# Side-chain changes in a minibinder against a Bacteroidota intein

The starting design was a helical minibinder of 80 residues: DKLIIKIIIIMLIFLLQIEIIQTKQHLKDSQDGLEKEKNKKDPNKNAQEIYEVAIKEKKEKIAKTKAEKSEAEKELKALN

Its target was an intein from Bacteroidota, possibly a single domain of the protein: MKLNHILLSLFFILFTSITHAQNIKIKKDVVYVDSKECLTIGGDANNVSFYDLNDNEIIFLKYIHDSKYGSLYTKITFLDSKLSFTSKSYIFTKKLLIKKLIQDKTLKNCQLIPEKVERFVLKYDENVEQDNINVNITIDRN

Predicted structure:
């Protein structure tokens, strides 16, 4: 294997990562991706609905404060897939959620890609609402 | 071999630097979100907490990633 090919590949990966950053703006409850309307936002500060441009709710982002699971965590539901996940150590803001969905190719051309949604859930789910008593299920040195 | 190990460490250092840059962008977004919320006519304390927690998380992530990068740089230097 040629050393120069490996070094060139590293520089290309770095350069590609920088040049592929999409511009995401949220203005007056409209999500713009590269200056084009992509999604709209409804709900309130703690119960955020994301709609496609046909007014279908596709994502629900809920912030849960002062629960038995901690002072703050997020629960994100993908409504068509009926999949949800919870995250406590990685707090999704509205803008960050859209950025990560696009980065992971889960939101493409302003549409959720169902098989990518499954992967996104697996990547970020922390099972925050799991009861600590369930941790007693012993891994019994098997 | 030793050359392959050096290349792997160089790749790790570049990937860690990319992660630092991306996390700094997320930190900036969260700082902007907090500032915007504080300047509202009727600021929401729960919304401010969301951004404050995100800011703390991103700062911690940046410090951790910088430490991992520094350790990888020491390993590369030791191989030269």
């Amino acid at each position: 294997m040629k050393l120069n090919h490996i070094l060139l590949s590293l520089f290309f990966i770095l350069f590609t990562s920088i040049t592929h950053a999409q511009n995401i703006k949220i203005k007056k409850d409209v999500v713009y991706v590269d200056s084009k309307e992509c999604l709209t936002i409804g709900g309130d500060a703690n119960n955020v609905s994301f709609y496609d441009l046909n007014d279908n709710e596709i994502i629900f982002l809920k912030y849960i404060h002062d629960s038995k699971y901690g002072s703050l965590y997020t629960k994100i539901t993908f409504l068509d897939s009926k999949l949800s996940f919870t995250s406590k150590s990685y707090i999704f803001t509205k803008k960050l959620l859209i950025k990560k969905l696009i980065q992971d190719k889960t939101l493409k051309n302003c549409q959720l890609i169902p098989e990518k949604v499954e992967r996104f859930v697996l990547k970020y789910d922390e099972n925050v609402e799991q009861d600590n008593i369930n941790v007693n299920i012993t891994i019994d040195r098997n | 071999d030793k050359l392959i190990i050096k290349i792997i460490i160089i790749m790790l250092i570049f990937l860690l630097q990319i992660e630092i840059i991306q996390t700094k962008q997320h930190l900036k977004d969260s700082q902007d979100g907090l500032e915007k919320e504080k300047n509202k006519k009727d600021p929401n304390k729960n919304a401010q907490e969301i951004y404050e927690v995100a800011i703390k998380e991103k700062k911690e992530k940046i410090a951790k990633t910088k430490a991992e990068k520094s350790e990888a740089e020491k390993e590369l230097k030791a191989l030269n």

All structures and changes in binding described here came from computation, not experiment.

The binder rested on the target through two helices. In helix 1, Ile7, Met11 and Phe14 lay along a hydrophobic stretch formed by target Leu3, Leu10, Phe11 and Leu14. Binder His26 met target Leu96, and binder Asp29 formed salt bridges with target Lys95 and Lys99. In helix 2, Asn46, Glu49, Ile50 and Val53 covered target strand residues Tyr63, His65 and Leu72, while binder Tyr51 and Glu57 reached the target loop carrying Tyr90, Ile91 and Thr93. Every change below was made in the binder and judged against the best design so far.

## The contact faces of helices 1 and 2

Phe14 to Tyr, together with Gln22 to Ser, had a negative predicted effect. Phe14 had lain against target Phe11 and Leu14, whereas Gln22 only grazed target Gln103. The variant could not be placed reliably. A hydroxyl may suit that hydrophobic patch poorly, although the two changes were not separated.

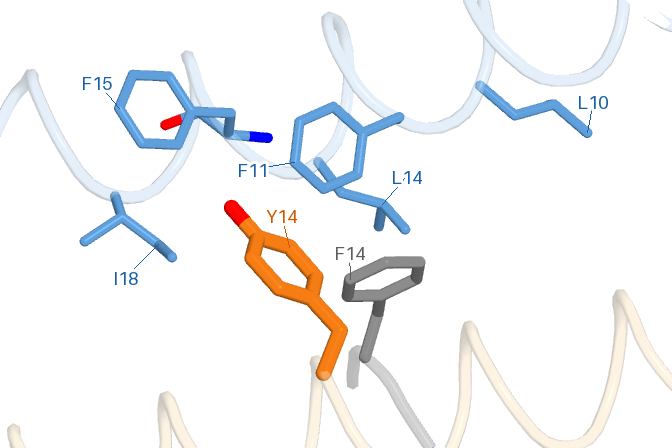
Phe14 to Tyr near target Phe11 and Leu14, with the old side chain in gray, the new one in orange and target residues in blue. Each close-up shows one of several predicted models, with close polar atoms joined by dashes; the description keeps to bonds found in a majority of the models.

His26 to Arg was predicted to be severely damaging. The histidine ring had rested on target Leu96, and no dependable binding arrangement remained. A long, positively charged side chain may be repelled by the target lysines nearby.

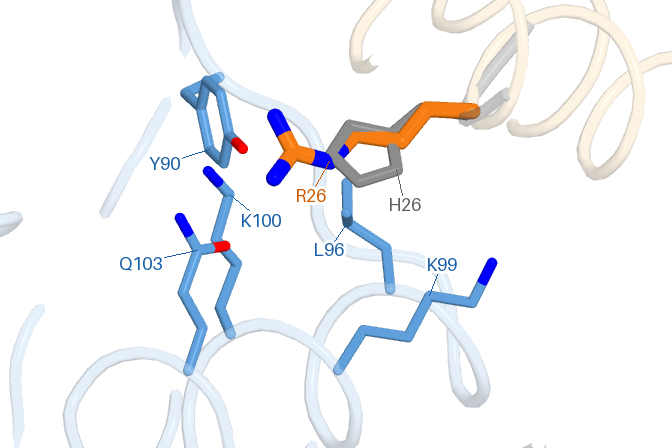
His26 to Arg, overlaid on the earlier pose, near target Leu96, Lys99 and Lys100.

For Glu57 to Gln, the predicted effect was strongly negative. Glutamate had contacted target Tyr90 and hydrogen-bonded to the backbone of target Ile91. Glutamine is similar in size and can also form hydrogen bonds, so these contacts did not readily explain why the binder's placement became uncertain.

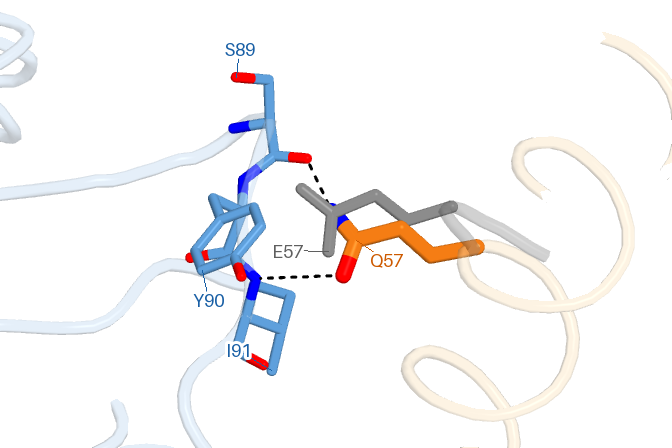
Glu57 to Gln beside target Ser89, Tyr90 and Ile91.

A variant combining His26 to Tyr, Ile50 to Arg and Glu57 to Asp was predicted to be highly damaging. It yielded no convincing complex. Arginine put a charge where Ile50 had nestled against target Tyr63, His65 and Leu72, aspartate shortened the reach toward target Ile91, and tyrosine enlarged the ring beside target Leu96. Any of these could have contributed.

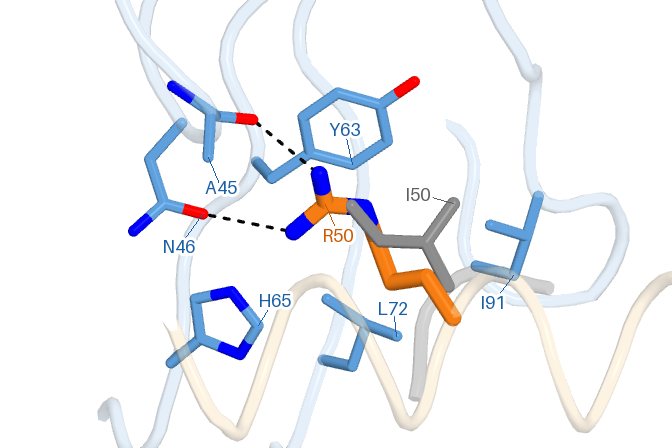
Ile50 to Arg near target Tyr63, His65 and Leu72.

Changing Ile18 to Trp, Ala47 to Trp and Ile50 to Phe had a large negative effect on predicted binding. Ile18 had lacked a steady partner, Ala47 had just brushed target Ala45, and Ile50 had sat on the target strands. The pose became unreliable, perhaps because the aromatic rings needed more room than the interface offered.

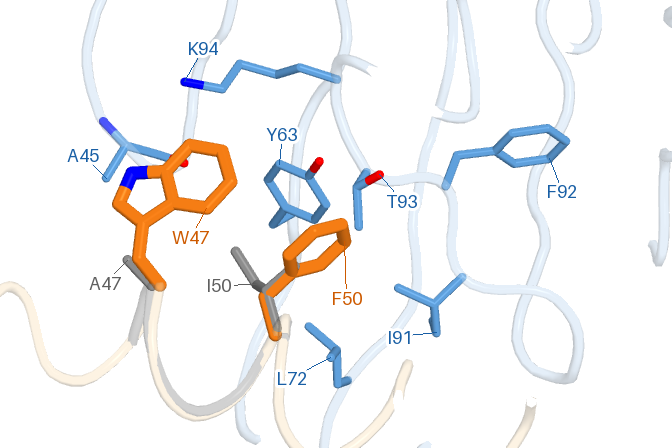
Ile50 to Phe and Ala47 to Trp, overlaid on the earlier pose, near target Ala45, Tyr63 and Leu72.

Ile7 to Trp with Asp29 to Tyr was predicted to be very damaging. Ile7 had touched target Leu3, and Asp29 had paired with target Lys95 and Lys99. Neutral tyrosine cannot keep those salt bridges, a plausible reason why no clear pose emerged, though tryptophan may also have played a part.

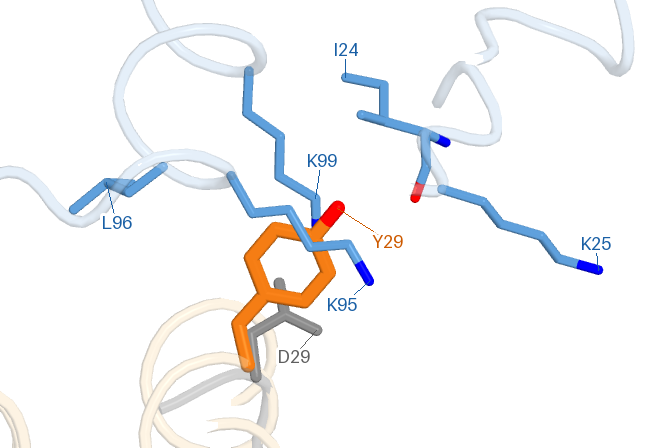
Asp29 to Tyr, overlaid on the earlier pose, near target Lys95, Leu96 and Lys99.

The predicted effect of Lys58 to Leu was negative. Lysine had made only glancing contact with target Tyr90 and Leu96, yet the variant had no trustworthy placement. Such light contacts did not explain the result.

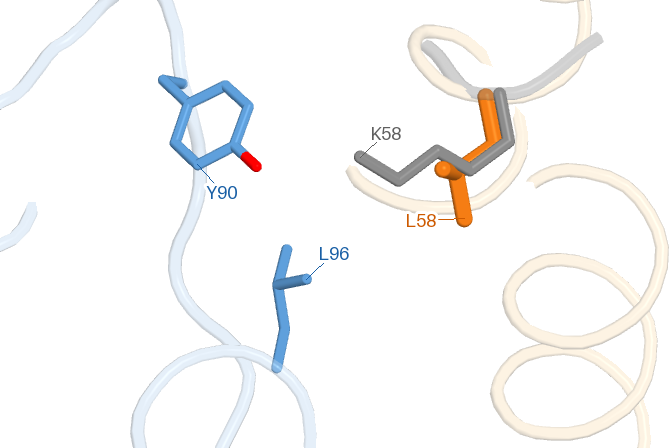
Lys58 to Leu beside target Tyr90 and Leu96.

Pairing Ile50 to Met with Glu57 to Val gave a strongly negative prediction. A flexible side chain replaced the branched one on target Tyr63, His65 and Leu72, and valine could not supply the hydrogen bond to target Ile91. With no credible model of the complex, neither change could be singled out.

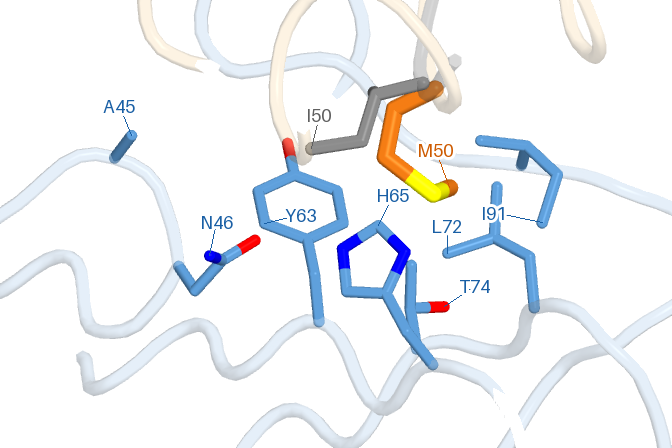
Ile50 to Met, overlaid on the earlier pose, near target Tyr63, His65 and Leu72.

## The hydrophobic helix and the Tyr90 loop of the target

Ile10 to Phe was predicted to be tolerated, leaving binding about the same. Neither side chain held a steady contact with the target, although binder Phe14 lost touch with target Phe11. The change was not kept, and the starting design remained the best design so far.

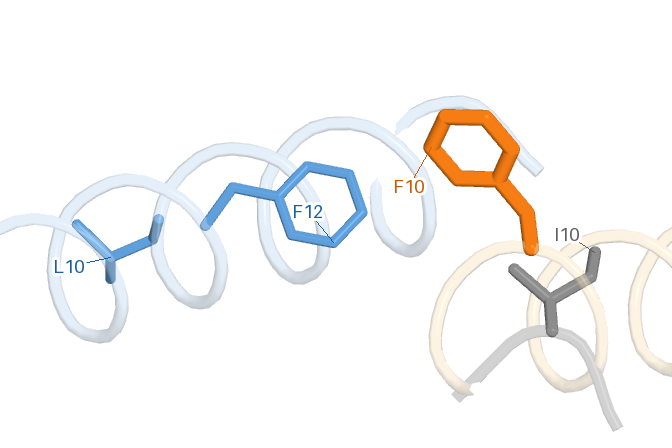
Ile10 to Phe near target Leu10 and Phe12.

Together, Phe14 to Met, Glu57 to Phe and Lys58 to Ala were predicted to be advantageous. Met14 retained contact with target Leu14 but not Phe11. Phe57 leaned on target Ser89, giving up the glutamate's contacts with target Tyr90 and Ile91, and Ala58 had no steady partner. The contacts offered no obvious reason for the gain, and all three changes were carried forward.

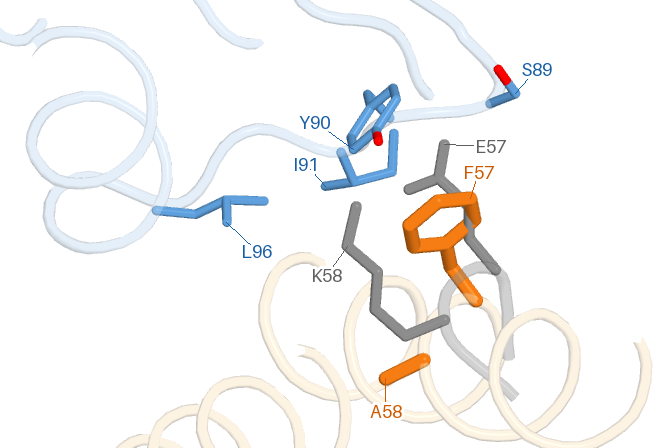
Glu57 to Phe and Lys58 to Ala near target Ser89, Tyr90, Ile91 and Leu96.

## The target strands, adjoining loops and lysine-rich helix

On this background, Gln22 to Asn with Asn44 to Trp had a strongly negative predicted effect. The original residues had only skimmed target Gln103 and Ala45, respectively. The variant found no well-defined position. A bulky ring in the binder's loop may have been hard to accommodate, but the contacts left the cause open.

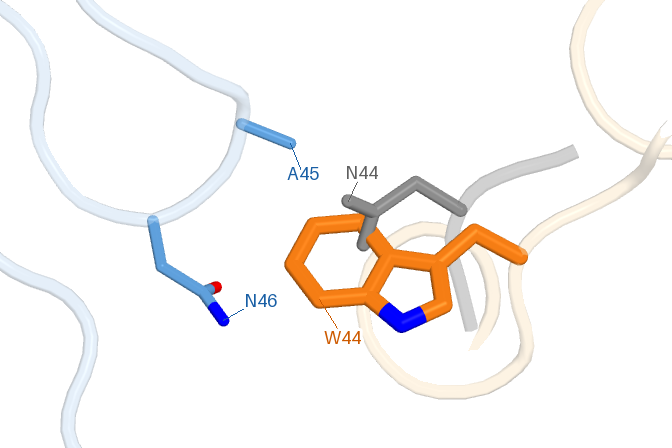
Asn44 to Trp beside target Ala45 and Asn46.

The combination of His26 to Leu, Phe57 to Thr and Lys61 to Ser was predicted to be severely damaging. It removed the rings lying against target Leu96 and Ser89 and shortened a side chain at the edge of target Tyr90. Reduced packing across this region might account for the lack of a reliable complex.

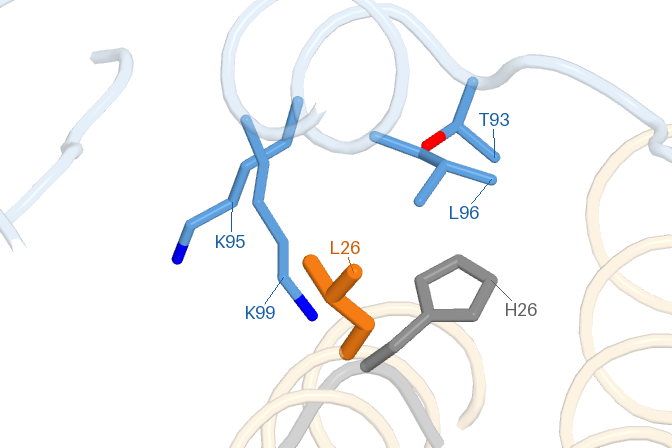
His26 to Leu near target Thr93, Lys95, Leu96 and Lys99.

Ile50 to Glu, made alone, had a large negative predicted effect. Isoleucine had covered target Tyr63, His65 and Leu72, and with glutamate the binder could not be placed with confidence. Burying a carboxylate on this largely nonpolar surface probably costs too much in lost hydration.

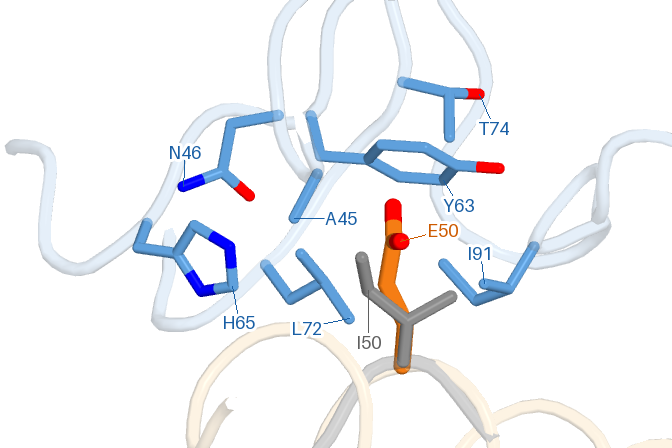
Ile50 to Glu, overlaid on the earlier pose, near target Tyr63, His65 and Leu72.

For Ala54 to Thr, the prediction was strongly negative. Alanine had lightly touched target Ile91 and Thr93, and the variant had no settled pose. The methyl group may occupy a gap too narrow for a branched, polar side chain, since light contact need not mean spare room.

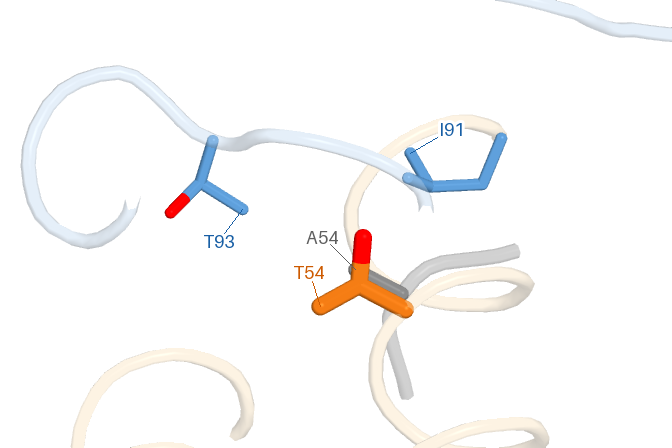
Ala54 to Thr beside target Ile91 and Thr93.

Asp29 to Trp, accompanied by Asn46 to His, was predicted to be highly damaging. Binder Asn46 had lain against target Asn46 and His65, while binder Asp29 had supplied the salt bridges to target Lys95 and Lys99. No dependable complex resulted. As with tyrosine at position 29, the lost charge was a likely cause that was not tested alone.

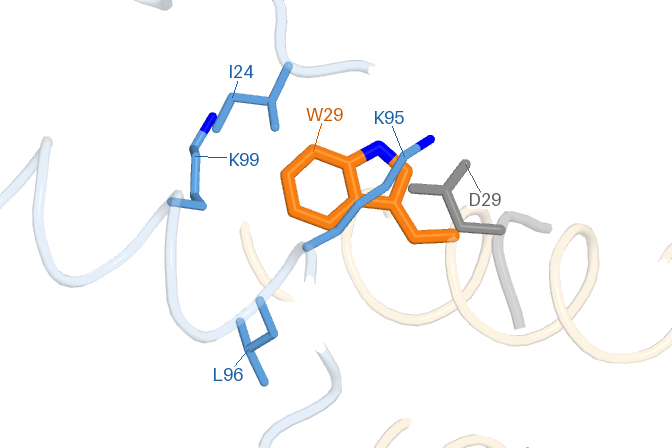
Asp29 to Trp near target Lys95, Leu96 and Lys99.

The predicted effect of Ala47 to Phe was sharply negative. Alanine had scarcely reached target Ala45, and phenylalanine left the binder's position in doubt. Along with the earlier variant containing Trp47, this suggested that a large ring here keeps helix 2 from seating.

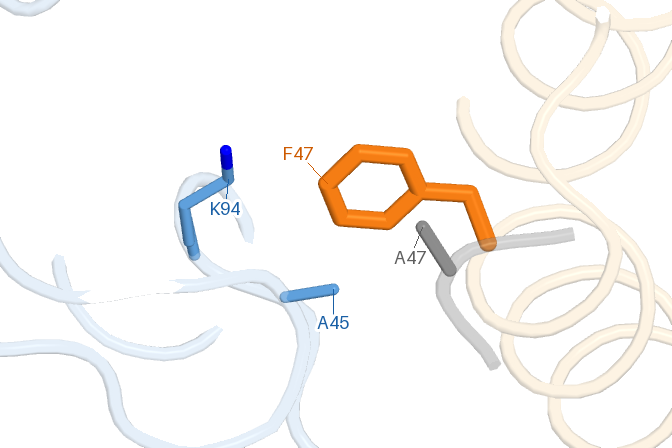
Ala47 to Phe, overlaid on the earlier pose, near target Ala45 and Lys94.

## Around target Ile91, Leu14 and Leu3

Phe57 to Val had a positive predicted effect. Contact shifted from target Ser89 to target Ile91, whose aliphatic side chain plausibly made a good partner for valine. The gain came even though binder Ile50 lost contact with target Leu72, and Val57 was carried forward. Its earlier failure may therefore have reflected the accompanying Met50 or the different background.

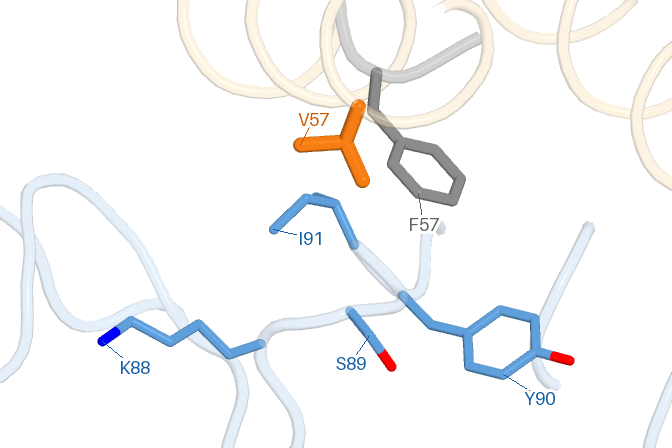
Phe57 to Val beside target Lys88, Ser89, Tyr90 and Ile91.

Ile18 to Lys with Tyr51 to Met was predicted to be damaging. Binder Ile18 had by then settled against target Leu14, whereas the lysine lay against target Ile18. Met51 barely reached target Thr93, on which the tyrosine had rested. Either a charge beside the hydrophobic helix or looser packing on the loop could explain the decline, and neither change was kept.

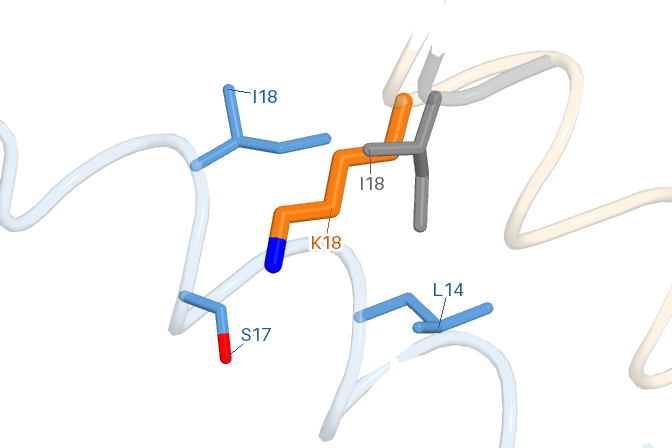
Binder Ile18 to Lys near target Leu14, Ser17 and Ile18.

Ile7 to Tyr with Val57 to Gln was predicted to be strongly advantageous. Tyr7 preserved the contact with target Leu3 and extended to target Leu7. Where valine had met only target Ile91, Gln57 lay along target Ser89, Tyr90 and Ile91 and hydrogen-bonded to the backbone of target Lys88, Ser89 and Ile91. An amide both donates and accepts hydrogen bonds, which may suit this loop. However, Gln57 had been very damaging in the starting design, so any benefit apparently depended on one or more of binder Tyr7, Met14 and Ala58. Both changes were kept, and their separate contributions remained unknown.

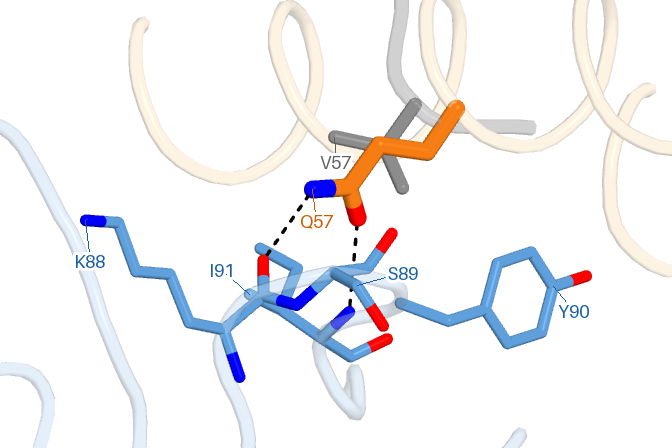
Val57 to Gln beside target Lys88, Ser89, Tyr90 and Ile91.

## The interface as a whole

The best design overall had this sequence: DKLIIKYIIIMLIMLLQIEIIQTKQHLKDSQDGLEKEKNKKDPNKNAQEIYEVAIKQAKEKIAKTKAEKSEAEKELKALN

It differed from the start by Ile7 to Tyr, Phe14 to Met, Glu57 to Gln and Lys58 to Ala. Its predicted binding was far better, and its interface was modelled with confidence.

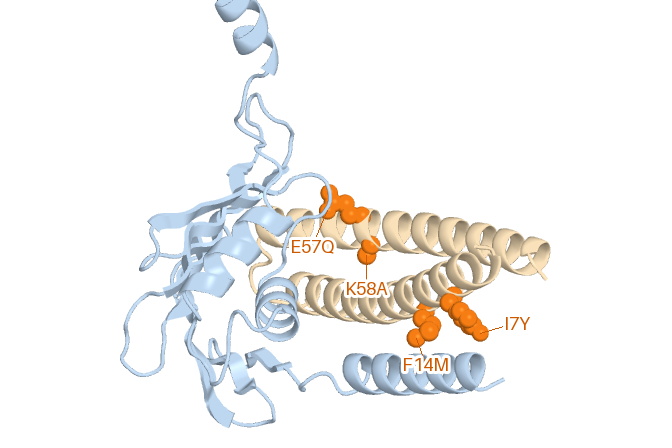
The final complex, with the target in pale blue, the binder in pale orange and side chains that differ from the start as orange spheres.

On binder helix 1, the predictions favored aromatic or hydrophobic side chains along target Leu3, Leu7, Phe11 and Leu14, supplied by binder Leu3, Tyr7, Met14 and Ile18. They also favored keeping binder His26 against target Tyr90, Thr93 and Leu96, and an acidic residue at binder position 29 opposite target Lys95 and Lys99.

On helix 2, the preferred binder had branched aliphatic Ile50 and Val53 on the target strands, polar Asn46 and Glu49 at target His65, and aromatic Tyr51 on target Thr93. Binder position 57 depended on context, with glutamine engaging the target's loop backbone when binder Tyr7, Met14 and Ala58 were present.

Single changes in the binder argued most clearly against arginine at 26, glutamate at 50 and enlarging the alanines at 47 and 54, and less strongly against leucine at 58. Combined changes also cautioned against removing the charge of binder Asp29, and no variant that replaced binder His26 or Ile50 was favored.